Designing a minibinder against a CENP-V/GFA domain-containing protein from Pseudomonadota

Target sequence: MYQGSCLCGAVTIEVHGGIESIIHCHCSKCRKSSGTAYATNGFVRKAGLIIKTGEEQMGCYETAPGKKRHFCKVCASPIFSSNNASPELLRLRLGILDADILEKPISHNFVSSRANWDDLDAQLPRYDEHEPGRAVKK

Starting binder sequence: QSEEERRMKRERRRLIRENRRRYNRLRRLFASSSTISSLEEIEEEITLVNYYVFDISDHADDNDPELVELLQEVSQLHEQIEELLRRRRNQ

The predicted pose of the binder on its target:
């Protein structure tokens, strides 16, 4: 179980059941939505994410019908994205977690769009677009 | 429109087709599977497909109908497999 909050503390969460497919994404949308050189996101089950306090302080930006990016209305911290087409999953922004986690990132994606002012960790695989395995037989 | 946007659209269409094929294969495997072990293998792969297609959708500015349909189908199959596993494990 992990705990997290937005910057101002108005929204607090718990994460149960672990975090999967943690990826550093360098696409321009991720950079703009987070205001960072890249966004670090991971998948959690909706049933495993509990908004402990401040649900009423959550806002959303609907990028298309049924696709929402959720954030704290008070401080603008991004929290997660949701999609009505896959309602059991949320894509969590990991930077809001309070403590260290056991899971680790698997790659840097969309590095062809990366910020020229940030150097990448040489140890992680780098991909011009999505990581292998989205379409790979295994 | 930017070069990044064009690359992302081409990559998106390729990934939709590839994951449609993966979904179709997994659906057929699920229909013929009877053991907990075989269901667990299918569940593991459909979970990854669900993550991949969800992430592709997050990068899209619009609701590409093929992408929405694929994500809905993948999500439904994922839930069906998990429900069947829960029932079998409780027997």
């Amino acid at each position: 179980m992990y705990q997290g909050s937005c910057l101002c503390g108005a929204v607090t969460i718990e994460v149960h059941g672990g975090i999967e497919s943690i990826i550093h994404c360098h696409c321009s949308k991720c950079r703009k939505s987070s205001g960072t050189a890249y966004a670090t996101n991971g998948f959690v089950r909706k049933a495993g994410l509990i908004i402990k306090t401040g649900e009423e302080q959550m806002g959303c930006y609907e990028t298309a019908p049924g696709k929402k990016r959720h954030f704290c209305k008070v401080c603008a911290s991004p929290i997660f994205s949701s999609n009505n087409a896959s309602p059991e999953l949320l894509r969590l922004r990991l930077g809001i977690l309070d403590a260290d986690i056991l899971e680790k990132p698997i790659s840097h994606n969309f590095v062809s769009s990366r910020a020229n002012w940030d150097d990448l960790d040489a140890q992680l695989p780098r991909y011009d677009e999505h990581e292998p395995g989205r379409a790979v037989k295994k | 429109q930017s070069e990044e946007e064009r690359r992302m659209k081409r990559e998106r269409r390729r990934l939709i087709r590839e994951n449609r094929r993966r979904y179709n294969r997994l659906r057929r495997l699920f229909a013929s599977s009877s053991t907990i072990s075989s269901l667990e293998e299918i569940e593991e792969e459909i979970t990854l497909v669900n993550y991949y297609v969800f992430d592709i959708s997050d990068h899209a500015d619009d609701n590409d109908p093929e992408l929405v349909e694929l994500l809905q189908e993948v999500s439904q199959l994922h839930e069906q497999i998990e429900e069947l596993l829960r029932r079998r494990r409780n027997q």

All structures and binding outcomes here were predicted computationally, and none was measured in an experiment.

1. The first mutation was Y51H, in the binder's second helix, where Y51 hydrogen-bonded to target E20 and packed against E20, F43 and L89. After Y51H, the binder was predicted to hold the target more tightly than the starting design did. H51 kept those packing partners and exchanged the hydrogen bond to E20 for one to target S21. The shorter ring probably placed a polar atom within reach of the serine while still covering the hydrophobic surface. This variant became the current lead.

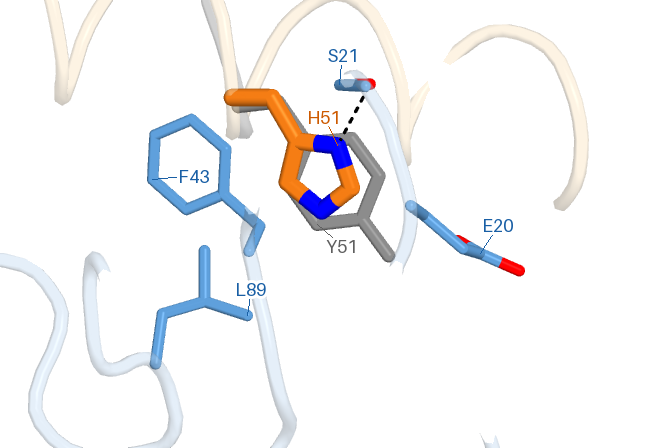
Y51H beside target E20, S21, F43 and L89, with the old side chain gray, the new one orange and the target's residues blue, as in every close-up. Throughout, dashed lines are the polar contacts of just the one model drawn; the text counts only contacts that most of the models share.

2. L71F changed a third-helix leucine that rested against the target loop residues A85 and S86. For this binder, the mutation was predicted to hinder binding, and it was dropped. F71 reached target N83 as well, but binder F54 lost its packing against S86. A rigid ring may have crowded a spot that leucine already filled well.

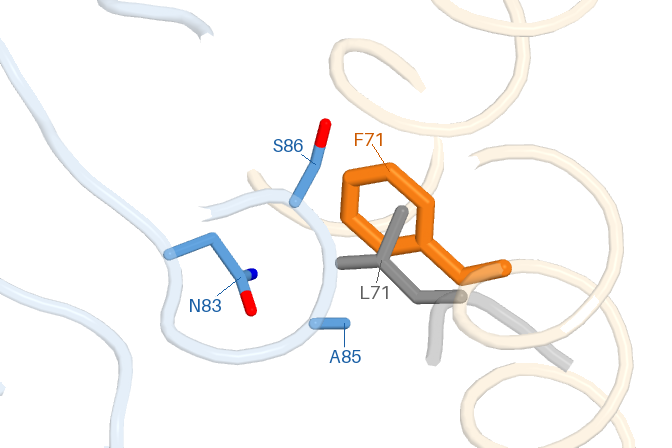
L71F with target N83, A85 and S86.

3. This step combined D62I, V68Y and L71R. Binder D62, in the loop after the second helix, made a backbone hydrogen bond with target K67; in the third helix, V68 grazed target A85 and L71 lay against A85 and S86. With these mutations built in, the target was expected to find the binder a far looser partner. No reliable complex could be modelled, and the set was discarded. Putting larger side chains against the target loop may have been disruptive, but this step could not single out a cause.

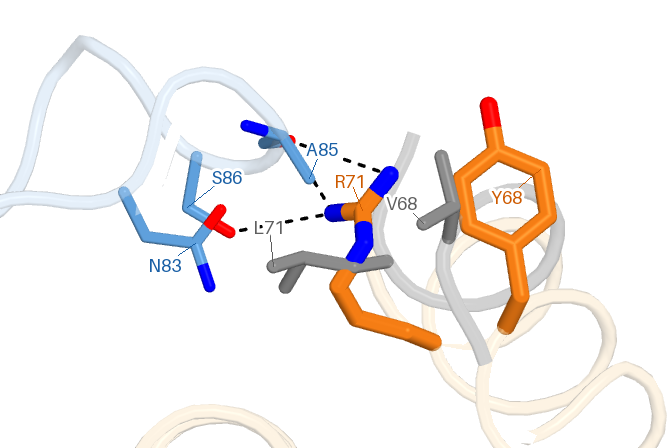
L71R and V68Y near target N83, A85 and S86.

4. H59V altered the end of the second helix, where H59 packed against target C25, C27 and F110. After H59V, the modelled binder held on about as tightly as the current lead, which stayed in place. V59 kept F110, lost the cysteines and made a backbone hydrogen bond with target K29. The gain and the loss may have roughly cancelled.

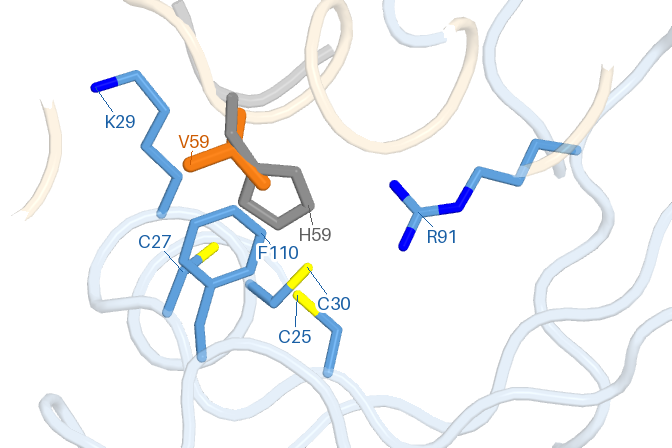
H59V among target C25, C27, K29 and F110.

5. Next came F54I, D55Y and H78D together. In the second helix, F54 sat among target F43, S82, N83, S86, L89 and R91, while D55 packed against F43 and formed a salt bridge with R91. H78, in the third helix, only brushed target R45. The combination was predicted to hinder binding severely and was rejected. It gave no dependable binding geometry. Removing a central aromatic ring and the neighboring acid was a plausible cause, although the individual effects could not be separated.

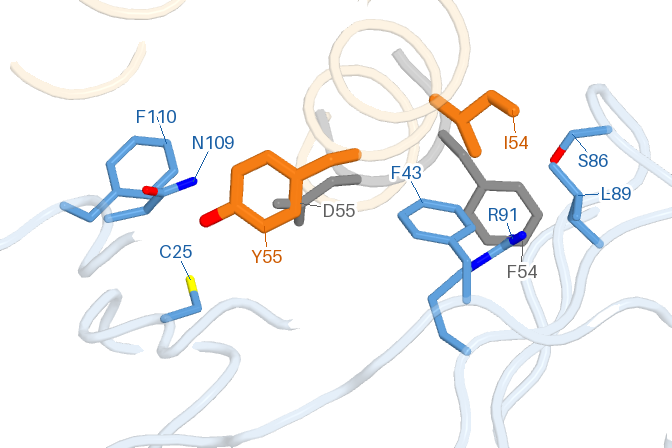
F54I and D55Y with target F43, S86, L89 and R91.

6. L48F enlarged a second-helix residue that made only marginal contact with target S21. With L48F, the target was expected to find the binder an essentially unchanged partner, so the mutation was not kept. F48 lay against R134, A135 and V136 near the target's C terminus, and binder N50 and S75 gained hydrogen bonds to target E88. The contacts did not explain the lack of benefit, though packing against a possibly mobile tail may be worth little.

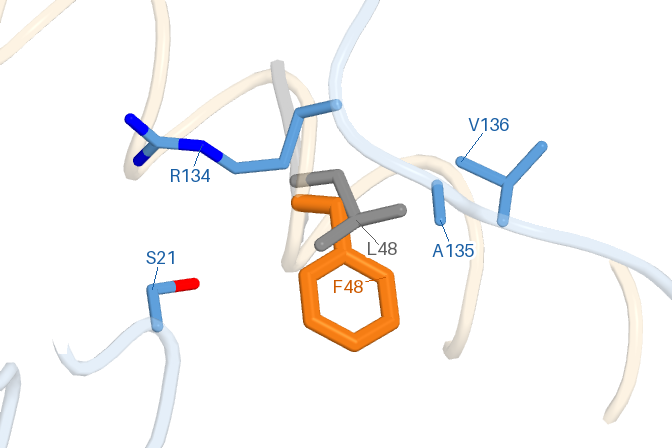
L48F with target S21, R134, A135 and V136.

7. V68A, S75V and E79K all fell in the third helix. V68 grazed target A85, S75 packed against target S86, and E79 lay near the like-charged target E88. After these mutations, the binder was predicted to hold on more loosely than the current lead, and they were dropped. V75 still met S86, but A68 and K79 had no lasting contacts, and binder Q72 came away from A85. The charge reversal produced no stable salt bridge, and weaker packing along the target loop may have accounted for the decline.

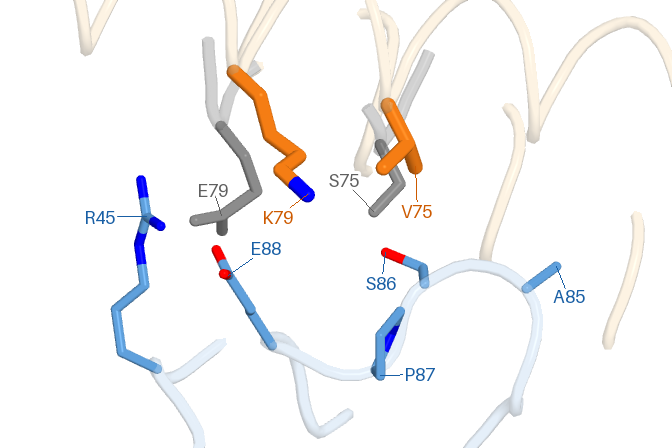
S75V and E79K near target R45, A85, S86 and E88.

8. H51P replaced the second-helix histidine that hydrogen-bonded to target S21 and packed against E20, S21, F43 and L89. It was predicted to hinder binding greatly and was discarded. The variant could not be placed on the target with confidence. Proline lacks both the backbone NH that a helix needs and a polar side chain, so it probably distorted the main binding helix while removing the bond to S21.

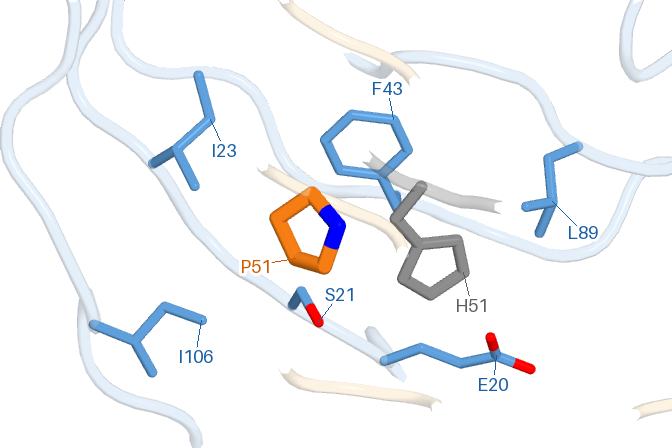
H51P with target E20, S21, F43 and L89.

9. L71R was now tried alone, again replacing the leucine that lay against target A85 and S86. Given this mutation, the target was expected to find the binder a far looser partner, and leucine was retained. No credible bound arrangement emerged, so L71R alone would have been enough to account for step 3. Together with step 2, this suggested that the spot suited a compact hydrophobic side chain better than a bulky or charged one.

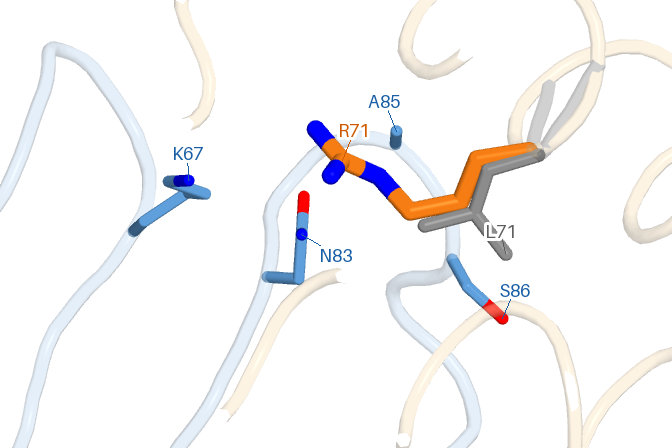
L71R, with the variant laid onto the earlier design's pose, beside target K67, N83, A85 and S86.

10. E4T changed a first-helix residue that had no persistent target contact in the current lead. After E4T, the predicted hold was about as tight as before, and the mutation was not carried forward. T4 also stayed clear of the target, which probably explained the indifference. Hydrogen bonds appeared elsewhere, from binder R22 to the backbone of target G133 and from the backbone of binder A60 to target K29, without evident benefit.

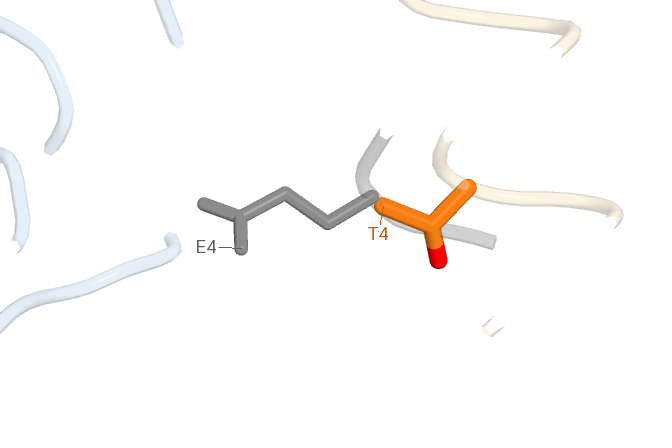
E4T, with the old binder laid onto the new pose and no target residue close enough to be drawn.

11. This step joined N50I, D58N and L71Y. In the second helix, N50 hydrogen-bonded to target S86 and packed against L89, and D58 formed a salt bridge with target R91. L71 rested on target A85 and S86. The set was predicted to hinder binding severely and was rejected. It yielded no trustworthy complex. Tyrosine at 71 fitted the earlier trouble with larger residues there, but the loss of the polar groups at 50 and 58 could also have contributed.

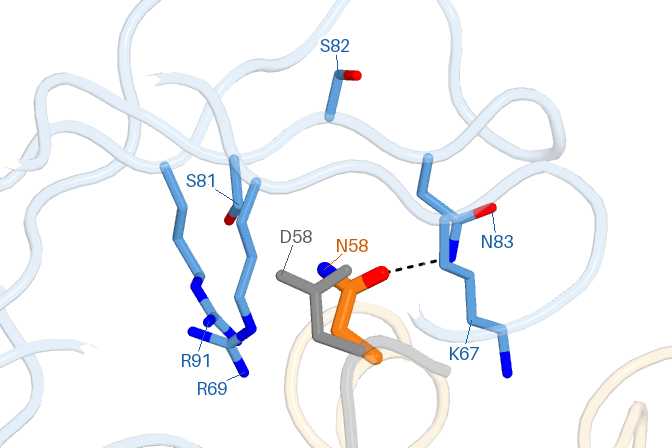
D58N with target K67, R69, S81, N83 and R91.

12. F54L changed only the second-helix phenylalanine held among target F43, S82, N83, S86, L89 and R91. With F54L, the target was expected to find the binder a looser partner, and the mutation was dropped. L54 kept these neighbors except S82, but the binder shifted on the target. Binder N50 and H51 lost L89, and N50 lost its bond to S86; new contacts from binder Y52 to target I23 and from D58 to target N83 did not compensate. A large, flat side chain at 54 seemed to help seat the whole helix.

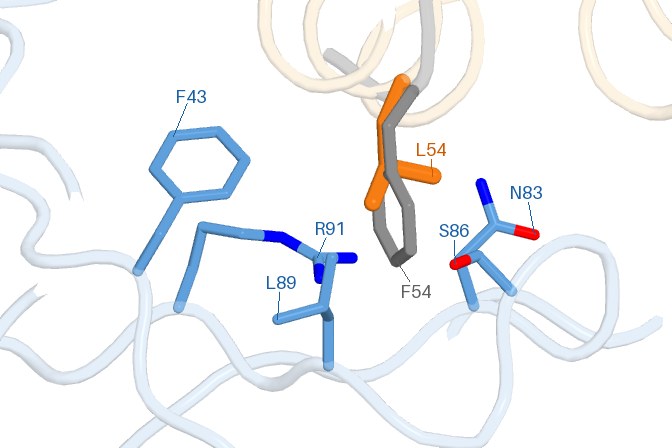
F54L, with the old binder laid onto the new pose, among target F43, N83, S86, L89 and R91.

13. H59Q returned to the histidine at the end of the second helix, which packed against target C25, C27 and F110. After H59Q, the binder was predicted to hold on more tightly than the current lead. Q59 kept C27 and F110 and made a backbone hydrogen bond with target K29, while binder D58 gained a salt bridge with target R69. Valine had also made the K29 bond, so the advantage more likely came from glutamine's reach to C27 or from the new salt bridge. This variant became the current lead.

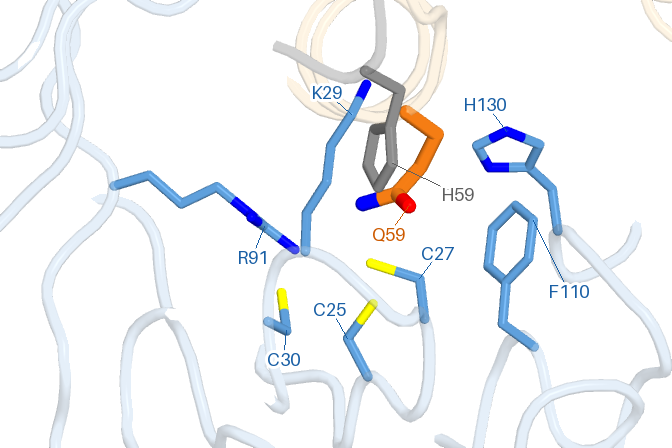
H59Q with target C25, C27, K29 and F110.

14. E44A, N50E and D62S were introduced together. In the second helix, E44 had no stable target contact, whereas N50 hydrogen-bonded to target S86 and packed against L89. Loop residue D62 made a backbone hydrogen bond with target K67. The set was predicted to be binding-neutral and was not adopted. A44 stayed off the target, and S62 only skimmed A64 and K67. E50 kept the asparagine's contacts and added a salt bridge with target R45, but binder E79 and E82 lost theirs to that arginine. The new acid seemed simply to take over a partner already in use.

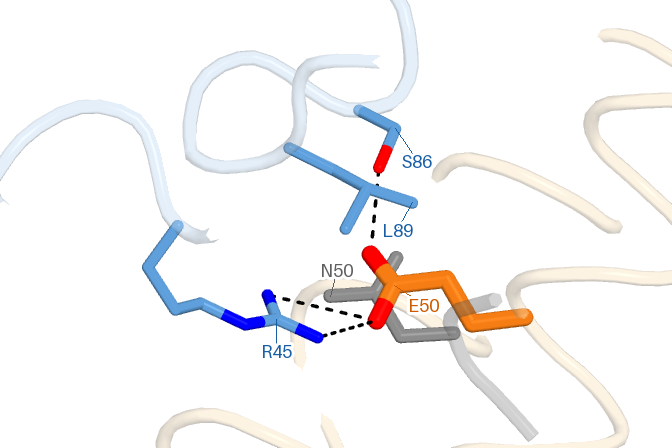
N50E with target R45, S86 and L89.

15. This step combined Y52R and F54W in the second helix with H78R in the third. Y52 had no lasting target contact in the current lead, F54 lay among target F43, S82, N83, S86, L89 and R91, and H78 brushed target R45. With these mutations, the target was expected to find the binder a tighter partner. R52 hydrogen-bonded to the backbone of target E131. W54 extended its packing to target S81 and hydrogen-bonded to the backbone of S86, as an indole NH can and phenylalanine's ring cannot. These gains apparently outweighed placing R78 near the like-charged R45 and losing binder D58's salt bridge with R91 and N50's packing against L89. No mutation could be credited alone, and all three passed into the current lead.

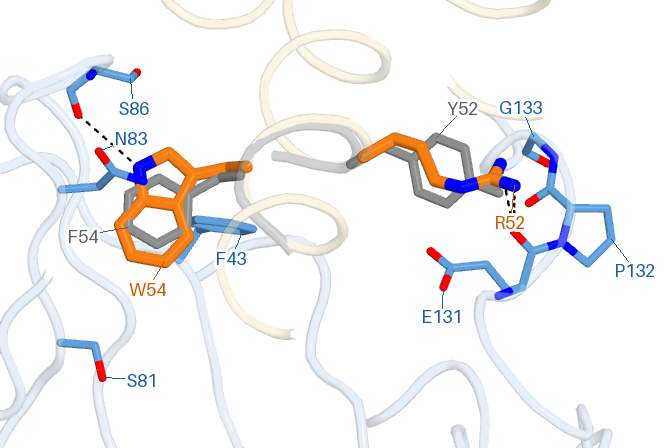
F54W and Y52R with target F43, S81, N83, S86 and E131.

16. Q72S, E79R and E82Q changed the third helix. Q72 packed against target A85, E79 sat near the like-charged target E88, and E82 formed a salt bridge with target R45. After these mutations, the modelled binder held on more loosely than the current lead, and they were dropped. R79 did pair with E88, but S72 scarcely reached A85, Q82 left R45, and binder W54 lost its hydrogen bond to S86. The new salt bridge was probably too small a return for those losses.

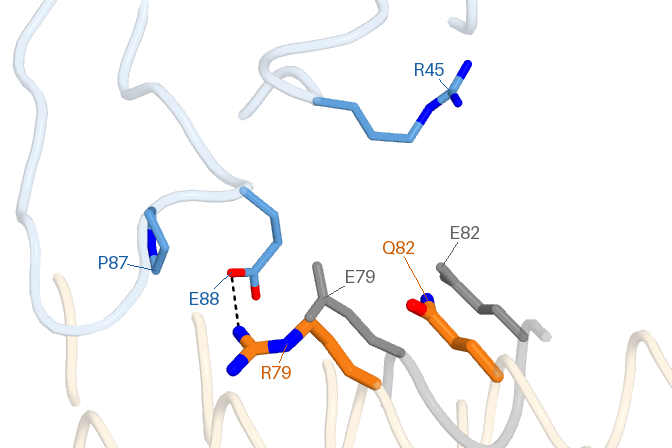
E79R and E82Q with target R45, P87 and E88.

17. L15F, D55N and R78H changed one residue in each helix. L15 grazed target H130, D55 packed against target F43 and formed a salt bridge with R91, and R78 lay near target R45. The combination was predicted to hinder binding and was not kept. F15 packed against H130, H78 removed the like-charge pairing, and binder D58 regained its salt bridge with R91. However, N55 offered R91 only a hydrogen bond, and the bonds from binder W54 to target S86 and from S75 to target E88 disappeared. Neutralizing D55 was a reasonable suspect, though it was not tested alone.

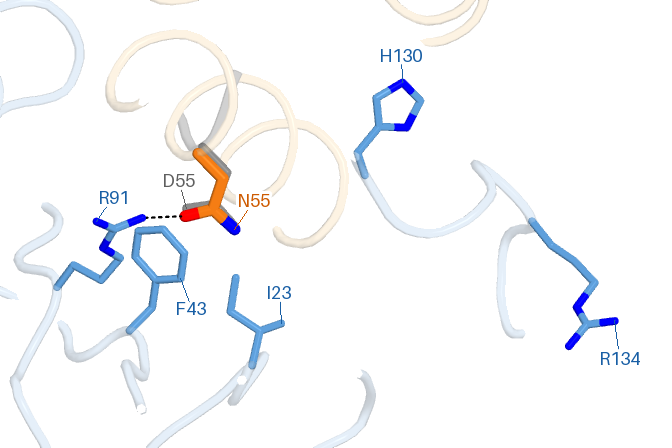
D55N with target I23, F43, R91, H130 and R134.

18. S37P changed a serine early in the second helix that made no sustained contact with the target. With S37P, the target was expected to find the binder a far looser partner, and the mutation was rejected. No reliable complex was obtained. Contacts could not explain this, but proline may have disturbed the helix or the turn leading into it.

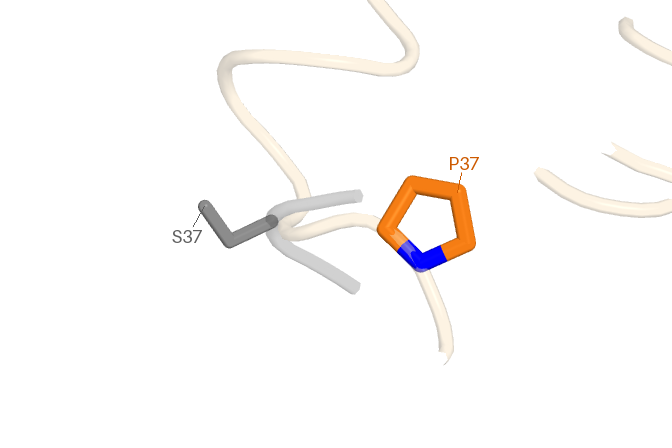
S37P, with the variant laid onto the earlier design's pose and no target residue close enough to be drawn.

The best design overall came from step 15 and carried Y51H, Y52R, F54W, H59Q and H78R. It was predicted to bind far better than the starting design, with a confidently modelled interface.

Final binder sequence: QSEEERRMKRERRRLIRENRRRYNRLRRLFASSSTISSLEEIEEEITLVNHRVWDISDQADDNDPELVELLQEVSQLREQIEELLRRRRNQ

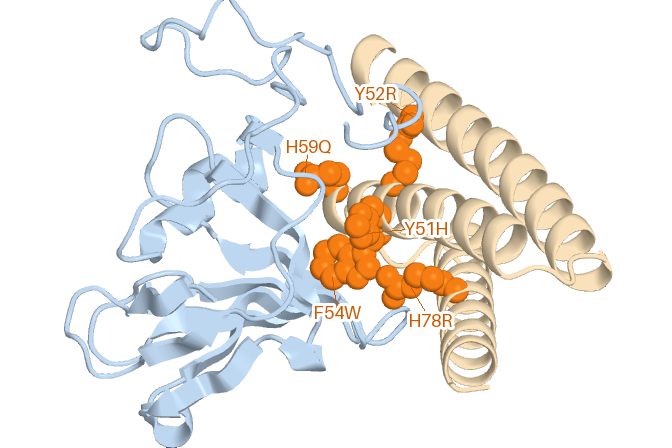
The whole final complex, with the target pale blue, the binder pale orange and the side chains that differ from the start as orange spheres.

The predictions favored a binder whose second helix carried most of the interface. They favored a large aromatic residue at 54, against target F43, S81 to N83, L89 and R91, with tryptophan also bonding to the backbone of S86. Histidine suited 51, beside target S21, and glutamine suited 59, beside target C27 and F110. The best design also had arginine at 52 reaching the target's E131 backbone, and acids at 55, 58, 61 and 82 facing target R91, R69, K29 and R45, respectively, although none of these was tested in isolation. In the third helix, the predictions favored leucine at 71 and preserved packing along target A85 and S86. They argued against a smaller aliphatic residue at 54, a bulky or charged one at 71, and proline at 37 or 51. Extra packing on the target's tail brought no predicted gain, nor did new salt bridges that came at the cost of existing contacts.